Q: How does an antibody hold a surface where lysine, arginine and glutamate lie among aromatic rings, so that covering the rings also means taking water away from charges? The target is a DUF2591 domain-containing protein from Betaproteobacteria, possibly just one domain of it.

Target sequence: MKVAELKGALLDYWAGKTDGKKVFIHACVNGAACSVHDRTQWSESSNYSPSTDWSQGGPITEREGIEMFYITKGDVKLPYACFKGLQYSGPDPLIAAMRCYVASKFGEEVPDE

Starting antibody Fv: VH: QVQLQESGPGLVKPSETLSLTCTVSGFSIRYDDWHWVRQAPGKGLEWLGVILSNGNPNYNTPFTSRLTISVDTSKNQFSLKLSSVTAADTAVYYCAREGHLALDHWGQGTLVTVSS VL: EIVLTQSPDFQSVTPKEKVTITCRASQSVRSLLHWYQQKPDQSPKLLIKHATTLESGIPSRFSGSGSGTDFTLTINSLEAEDAATYYCQQSYSLPLTFGQGTKLEIK

Computed backbone of the complex, before any changes:
């Protein structure tokens, strides 16, 4: 699967693997979700959604220095991100940033499952 | 299409080192966590340890002093070394892939007998 | 270490009957409990992950339920090919642990 196509739980999963977290995808009431679980601690699994939750994704972008910006094409501003010479777009800047983050470790493609 | 296959000597002398290799095909080993599990004849499954995708191993408590799990990404293989073996280490040894916290792919297993 | 205790250790069962195997954890594993089937001279096969999710390619007569400490594997209508040993396994904490196994035989 191309990193440029990652979204939702799959993007969150690969972002978590990039960040060195133990992540897994599971079914929930709203479809598939990604969670993180630390098997060395006595805590619940917690929702992991850096691509859609700024409280989770924002710290990653700040820590890593991922640039987010817009490119104007005609009357439309398109979200982009840049990191380590990579550039990705997305429906919003956080998705673009997480795609850059994943590609920085795994390249342009990741396994489908 | 993920396939795992254990290889190594089927007979090991007491006090020597048991050495096994798991060869992975159909998937790159760098993306997941990889486990060793054994089963003594007529007994249940015993988890030995894991090598995480970041290269860090974790071993079951009884084996921390004797067990080494390592990975060779260039060969798409991970391996087990168990030192100072005794007859109690006679078992079928399985390698397995962890997907989403479950062991979803297993090798066929290889019997290792510890005997003089 | 989380101990998983299965019940029964052994059961002889008539085809077409419903079979229930239980697994009790010594402390909560939430939903991070998995079920495996091991036929004679074969490697284990994942049946159910996360307590209730049926693995792809597994017959629908298998189902799982429970959370926390008490879990159940159900075979709704036993078939001859289901003669095997069944194991539960938790992935909530390291070390990973398996139940002692439940052997099913066909009468």
């Amino acid at each position: 699967m191309k990193v440029a196509e990652l979204k939702g739980a799959l993007l969150d999963y690969w972002a978590g693997k990039t960040d060195g977290k133990k992540v897994f995808i599971h079914a929930c009431v709203n479809g598939a979700a990604c969670s993180v679980h630390d098997r060395t601690q006595w805590s619940e699994s917690s929702n992991y959604s850096p691509s859609t939750d700024w409280s989770q994704g924002g710290p990653i972008t700040e820590r890593e220095g991922i640039e987010m910006f817009y490119i104007t094409k005609g009357d439309v501003k398109l979200p982009y991100a840049c990191f380590k010479g990579l550039q990705y777009s997305g429906p919003d800047p956080l998705i673009a940033a997480m795609r850059c983050y994943v590609a920085s470790k795994f390249g342009e493609e990741v396994p489908d499952e | 299409q993920v396939q795992l296959q254990e290889s190594g000597p089927g007979l090991v002398k007491p006090s020597e080192t048991l050495s096994l290799t798991c060869t992975v095909s159909g998937f790159s080993i760098r993306y997941d966590d990889w486990h060793w599990v054994r089963q003594a004849p007529g007994k249940g499954l015993e988890w030995l340890g894991v090598i995480l995708s970041n290269g860090n191993p974790n071993y079951n408590t009884p084996f921390t002093s004797r067990l080494t799990i390592s990975v060779d990404t260039s060969k798409n293989q991970f391996s087990l070394k168990l030192s100072s073996v005794t007859a109690a280490d006679t078992a079928v040894y399985y390698c397995a892939r962890e997907g989403h916290l479950a062991l979803d792919h297993w090798g066929q297993g290889t019997l290792v007998t510890v005997s003089s | 270490e989380i101990v998983l205790t299965q019940s029964p250790d052994f059961q002889s069962v008539t085809p077409k009957e419903k079979v229930t195997i239980t697994c009790r954890a010594s402390q909560s594993v939430r939903s991070l409990l998995h079920w495996y089937q091991q036929k004679p001279d074969q490697s284990p096969k994942l049946l159910i992950k996360h307590a209730t999710t049926l693995e792809s390619g597994i017959p629908s007569r298998f189902s799982g339920s429970g959370s926390g400490t008490d879990f159940t594997l159900t075979i709704n209508s036993l078939e001859a090919e289901d003669a095997a040993t069944y194991y539960c396994q938790q992935s909530y904490s390291l070390p990973l642990t398996f139940g002692q196994g439940t052997k099913l035989e066909i009468k």

A: That depends on which side chain meets which. All structures and outcomes here are computed, and none is measured. HC and LC mark the antibody's heavy and light chains, each numbered sequentially.

Q: What comes of the first step, LC p.His50Gly in CDR-L2 with LC p.Ser93Gly in CDR-L3?

A: The pair is predicted to weaken binding greatly, so the start remains the working design. LC His50 grazes target Phe24, Ile25 and His26, and LC Ser93 brushes target Arg39. The variant has no reliable placement on the target. Glycine may remove useful surface or loosen the loops, but neither mutation can be blamed individually.

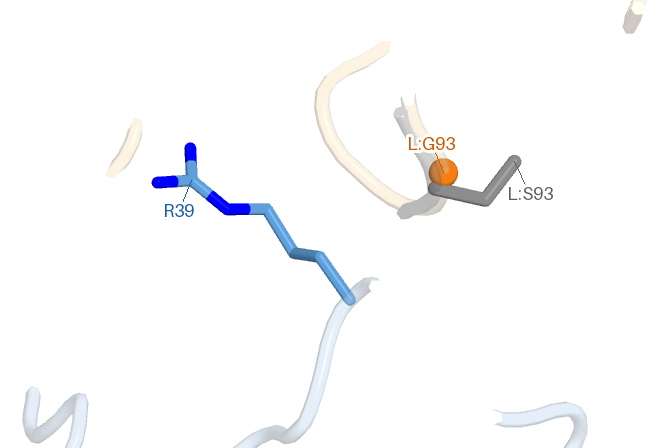
LC p.Ser93Gly is overlaid on the earlier pose near target Arg39, with the old side chain gray, the new orange and target residues blue. The close-ups each come from a single predicted structure, whose polar contacts are dashed; the text follows the consensus of the predictions, so the two can differ.

Q: And HC p.Gly99Lys, in CDR-H3?

A: Predicted affinity is higher, and this becomes the working design. Glycine has no consistent partner, whereas lysine lightly meets target Tyr13 and Glu113. Elsewhere, LC His50 settles against target His26. A positive charge near the glutamate may help, although no salt bridge appears.

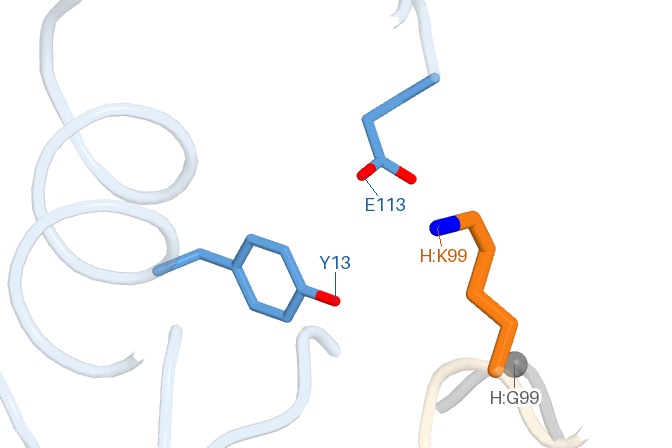
HC p.Gly99Lys is shown with target Tyr13 and Glu113.

Q: What does HC p.Asp33Ile do in CDR-H1?

A: It is predicted to be very damaging and is dropped. The aspartate forms a salt bridge with target Lys22, and with isoleucine no dependable complex emerges. A branched hydrocarbon probably leaves that lysine's charge poorly compensated.

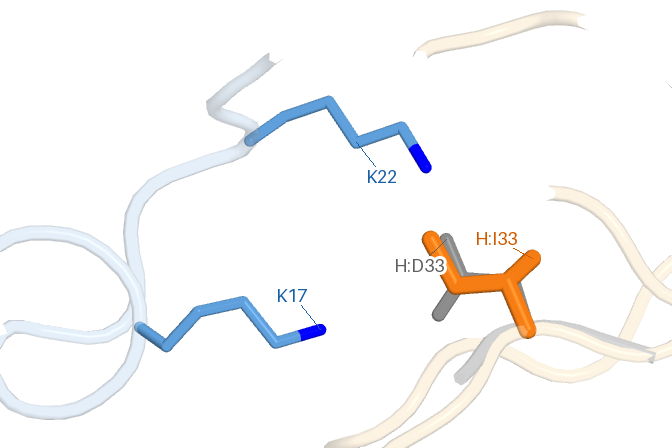
HC p.Asp33Ile is overlaid on the earlier pose beside target Lys17 and Lys22.

Q: How does HC p.His100Gly, in CDR-H3, fare?

A: It is predicted to diminish binding sharply, so histidine stays. The histidine rests against target Tyr13 and Ile25 and hydrogen-bonds to target Glu113 and the Ile25 backbone. With glycine, the binding arrangement is uncertain, plausibly because the lost ring supplies both a flat surface and polar nitrogens.

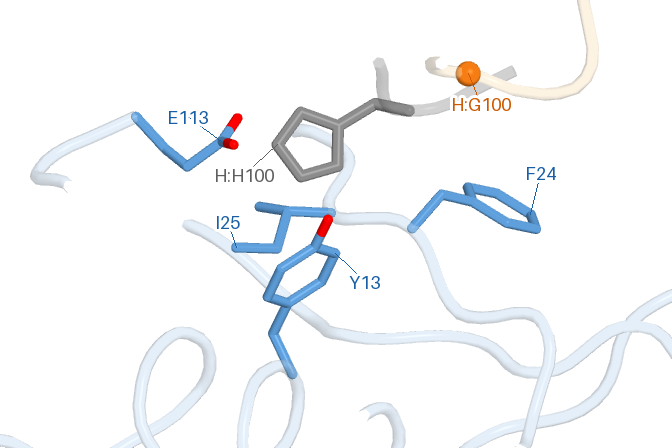
HC p.His100Gly is shown with target Tyr13, Phe24, Ile25 and Glu113.

Q: What about HC p.Tyr31Gln in CDR-H1 together with HC p.Glu98Gln in CDR-H3?

A: The predicted effect is strongly negative, and neither is kept. HC Tyr31 lies against target Trp14, Phe106 and Pro111, its backbone hydrogen-bonding to target Lys17. HC Glu98 forms salt bridges with target Lys22 and Arg39. The variant cannot be placed reliably. Glutamine removes an aromatic face at one position and a charge at the other, and either loss could be responsible.

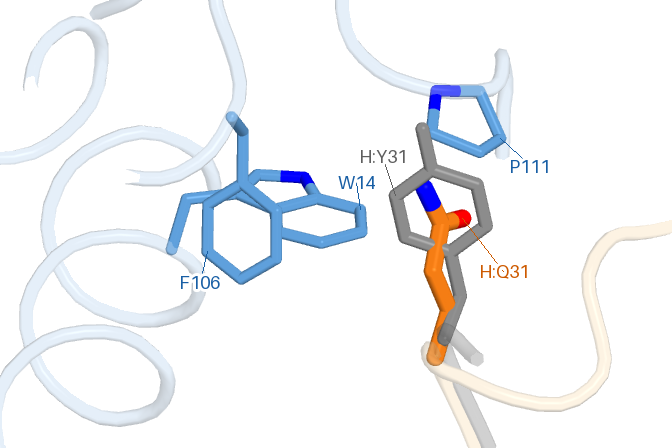
HC p.Tyr31Gln is overlaid on the earlier pose by target Trp14, Phe106 and Pro111.

Q: What follows from LC p.Leu94Gln, in CDR-L3?

A: Predicted affinity is much lower, so leucine remains. It leans on target Arg39, and their backbones share a hydrogen bond. Glutamine could in principle keep that bond, yet yields no trustworthy pose. This suggests that the nonpolar side chain matters, perhaps by covering the arginine's hydrocarbon stem.

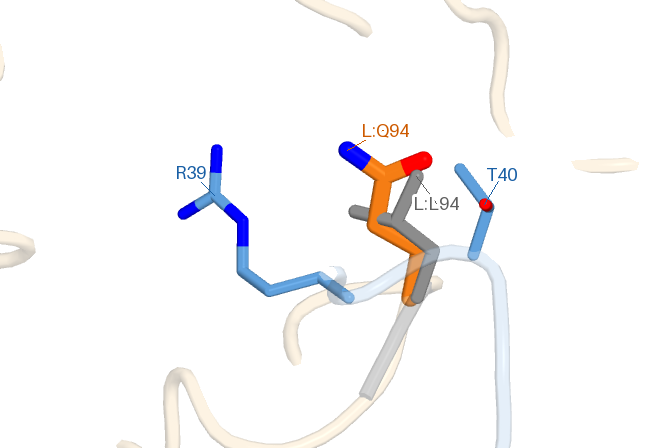
LC p.Leu94Gln is overlaid on the earlier pose near target Arg39 and Thr40.

Q: And LC p.Leu32Pro, in CDR-L1?

A: This step is predicted to weaken binding severely and is set aside. Leucine covers target Phe24 and His37, while proline has no lasting contact, and the antibody shifts. HC Asp33 gains a salt bridge to target Lys17, HC Asn54 meets target Gly20, and HC Leu101 meets target His37. However, HC Tyr31 and HC His100 lose their hydrogen bonds to target Lys17 and Ile25 respectively, and HC Glu98 loses its bridge to target Arg39. Proline may distort the loop as well as uncover the rings.

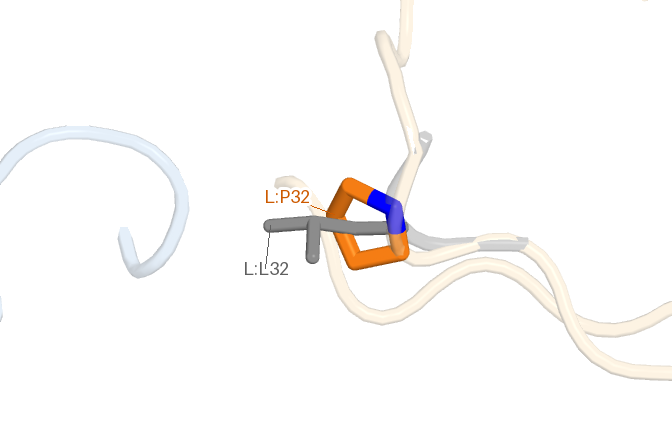
LC p.Leu32Pro is shown with the old binder superimposed on the new pose.

Q: Suppose HC p.Phe27Leu, in CDR-H1, accompanies HC p.His100Gly?

A: The combination is predicted to be highly damaging and is discarded. HC Phe27 normally sits against target Pro111, and HC His100 against target Tyr13 and Ile25, but the variant finds no convincing pose. The glycine mutation has a large effect alone, so this says little about leucine at HC position 27.

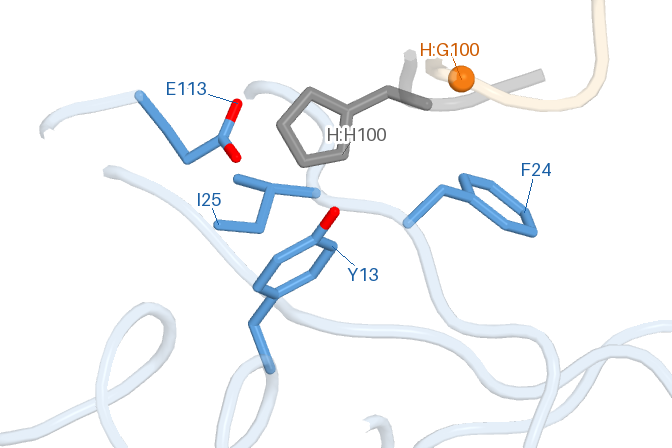
HC p.His100Gly appears among target Tyr13, Phe24, Ile25 and Glu113.

Q: And HC p.Asp33Ile paired with LC p.Leu96Phe, in CDR-L3?

A: Predicted affinity is far lower, leaving the working design unchanged. Beforehand, HC Asp33 pairs with target Lys22 and LC Leu96 skims target Arg39. Afterwards, the complex is too uncertain to read. Isoleucine alone could account for this. Phenylalanine does not rescue it, and its own effect is unknown.

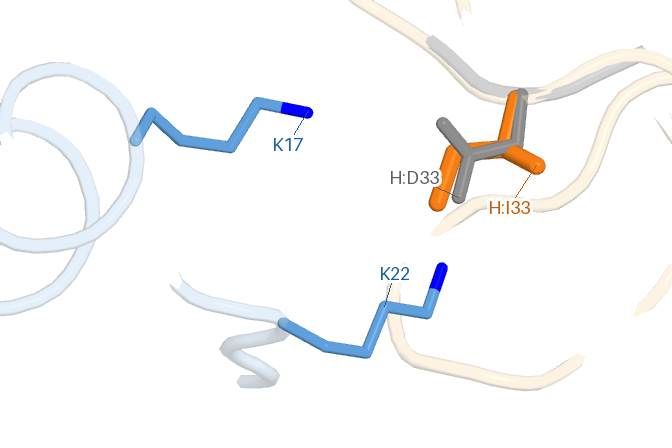
HC p.Asp33Ile is superimposed on the earlier pose with target Lys17 and Lys22.

Q: What happens with HC p.Glu98Asn?

A: It is predicted to diminish binding greatly, so glutamate stays. Its salt bridges to target Lys22 and Arg39 give way to an unresolved interface. Asparagine is both neutral and shorter, so the likely loss is charge, reach or both.

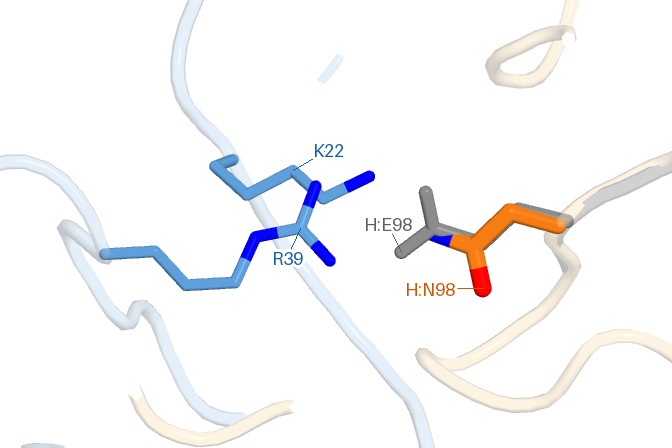
HC p.Glu98Asn is overlaid on the earlier pose beside target Lys22 and Arg39.

Q: How about HC p.Leu52Asp, in CDR-H2?

A: This mutation is predicted to strengthen binding and joins the working design. Leucine only brushes target Arg39. Aspartate has no persistent contact at this step, but HC Asp33 gains a salt bridge to that arginine. Extra negative charge plausibly suits this basic patch even without direct pairing.

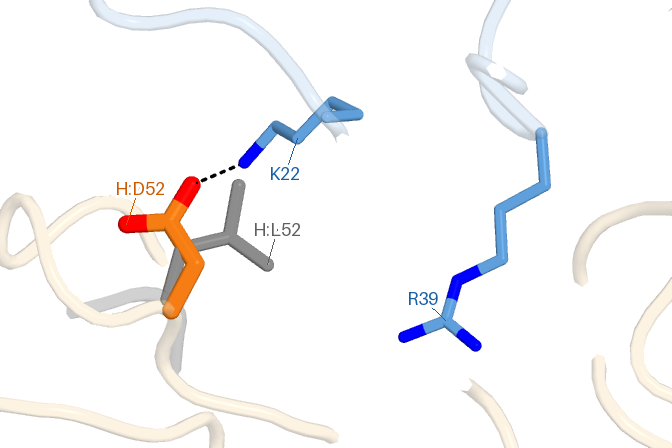
HC p.Leu52Asp is shown with target Lys22 and Arg39.

Q: What does HC p.Lys99Ser do?

A: The predicted effect is negative, and lysine is retained. Serine gives up the light contact with target Tyr13 and Glu113. HC Asp33 loses its bridge to target Arg39, and LC His50 its packing against target His26. In exchange, HC Asp32 pairs with target Lys17 and LC Arg30 lies against target Glu44, apparently without making up the difference.

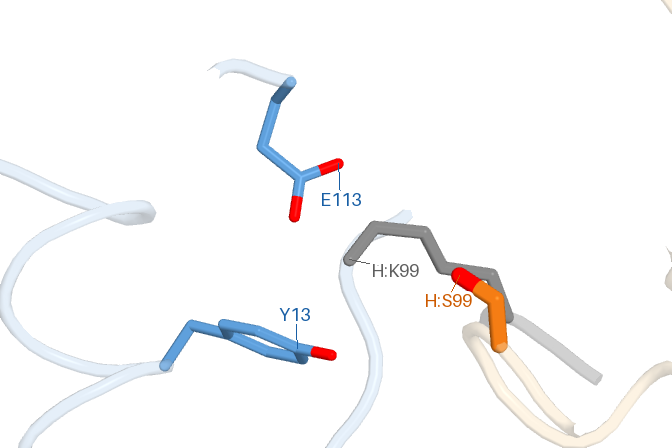
HC p.Lys99Ser is shown near target Tyr13 and Glu113.

Q: What of LC p.Leu32Ser with LC p.Ser91Asp, the latter in CDR-L3?

A: Together they are predicted to weaken binding and are not adopted. LC Ser91 just reaches target His37 and Arg39, whereas aspartate hydrogen-bonds to both through its backbone and adds packing and a salt bridge with the arginine. LC Ser32, though, loses target Phe24 and only grazes His37.

Elsewhere, HC Arg30 engages target Phe106 and HC Asp33 trades target Arg39 for Lys17, while HC Tyr31 loses its bond to that lysine and LC His50 its packing with target His26. Lost nonpolar cover may outweigh the new polar contacts, but the mutations are not separated.

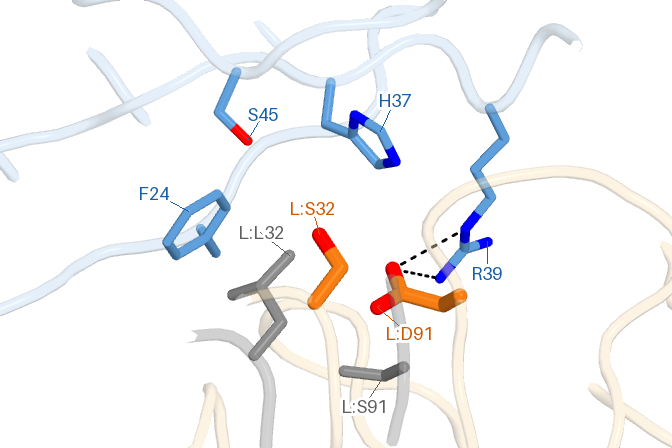
LC p.Ser91Asp and LC p.Leu32Ser are shown with target Phe24, His37, Arg39 and Ser45.

Q: And HC p.Lys99Tyr?

A: Predicted affinity is much lower, so lysine stays. Tyrosine presses against target Glu113, which lysine merely skims, and hydrogen-bonds to its backbone. HC Arg30 also bonds to the backbone of target Phe106. Yet, as with serine, HC Asp33 loses its bridge to target Arg39 and LC His50 its packing with target His26. Lysine's advantage over glycine, serine and tyrosine suggests that charge matters, though the contacts do not explain why tyrosine costs so much.

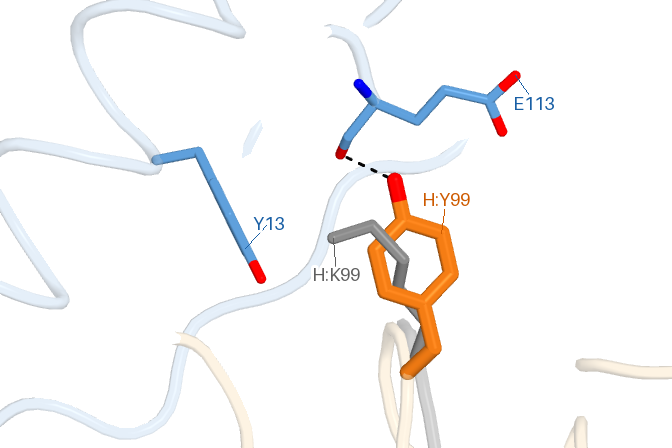
HC p.Lys99Tyr is shown beside target Tyr13 and Glu113.

Q: How do LC p.Arg30Ser in CDR-L1 and LC p.Tyr92His in CDR-L3 fare together?

A: They are predicted to boost binding, and both enter the working design. LC Arg30's salt bridge with target Glu44 dwindles to a faint contact from serine. LC His92 keeps the tyrosine's packing and backbone hydrogen bond with target His37, and adds a hydrogen bond to Glu44. A compact ring may serve that glutamate better than a flexible arginine, but the credit belongs to the pair.

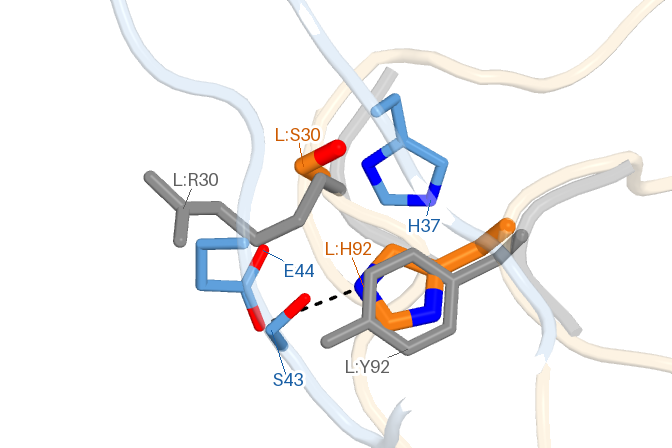
LC p.Tyr92His and LC p.Arg30Ser are shown with target His37, Ser43 and Glu44.

Q: What comes of HC p.Leu101Asp, in CDR-H3?

A: It is predicted to be tolerated, with binding about unchanged, and the working design keeps leucine. Both side chains lie against target Phe24, and aspartate adds a salt bridge to target Lys22 and a hydrogen bond to target His37. HC Ser53 also bonds to target Lys17, and LC Ser93 and LC Leu94 engage target Trp42. However, LC Leu32 and LC His92 lose their hold on target His37, so gains and losses may cancel.

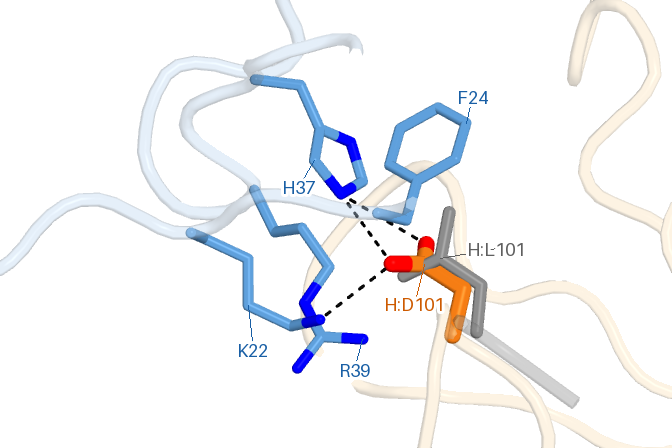
HC p.Leu101Asp is shown with target Lys22, Phe24, His37 and Arg39.

Q: Which design comes out best overall?

A: The one carrying HC p.Leu52Asp, HC p.Gly99Lys, LC p.Arg30Ser and LC p.Tyr92His. Its predicted affinity is far higher than the start's, and its interface is modelled with confidence.

Its sequence: VH: QVQLQESGPGLVKPSETLSLTCTVSGFSIRYDDWHWVRQAPGKGLEWLGVIDSNGNPNYNTPFTSRLTISVDTSKNQFSLKLSSVTAADTAVYYCAREKHLALDHWGQGTLVTVSS VL: EIVLTQSPDFQSVTPKEKVTITCRASQSVSSLLHWYQQKPDQSPKLLIKHATTLESGIPSRFSGSGSGTDFTLTINSLEAEDAATYYCQQSHSLPLTFGQGTKLEIK

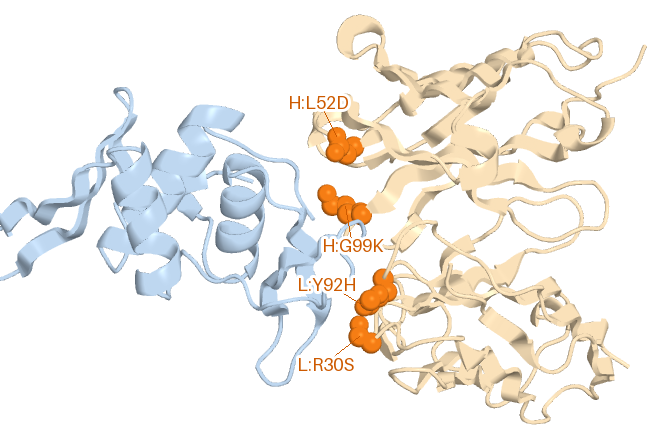
The whole final complex shows the target in pale blue, the binder in pale orange and side chains that differ from the start as orange spheres.

Q: So what does this target want from a binder?

A: The predictions favor acidic side chains facing its basic patch. In the best design, HC Asp52 pairs with target Lys22, while HC Asp33 and HC Glu98 pair with target Arg39. Around them, they favor histidine at HC 100 for packing and hydrogen bonding by target Tyr13, Ile25 and Glu113, with lysine next door at HC 99. Nonpolar leucines suit LC 32, over target Phe24 and His37, and LC 94, along target Arg39.

Support is less direct for the aromatic HC Tyr31 against target Trp14, Phe106 and Pro111, and for LC His92 with LC Ser30 near target Glu44, since these change only in pairs. HC 101 accepts leucine or aspartate.

The predictions argue against neutralizing the acids, stripping HC His100 to glycine, putting proline at LC 32 or glutamine at LC 94, and assuming that a new contact helps when it displaces others.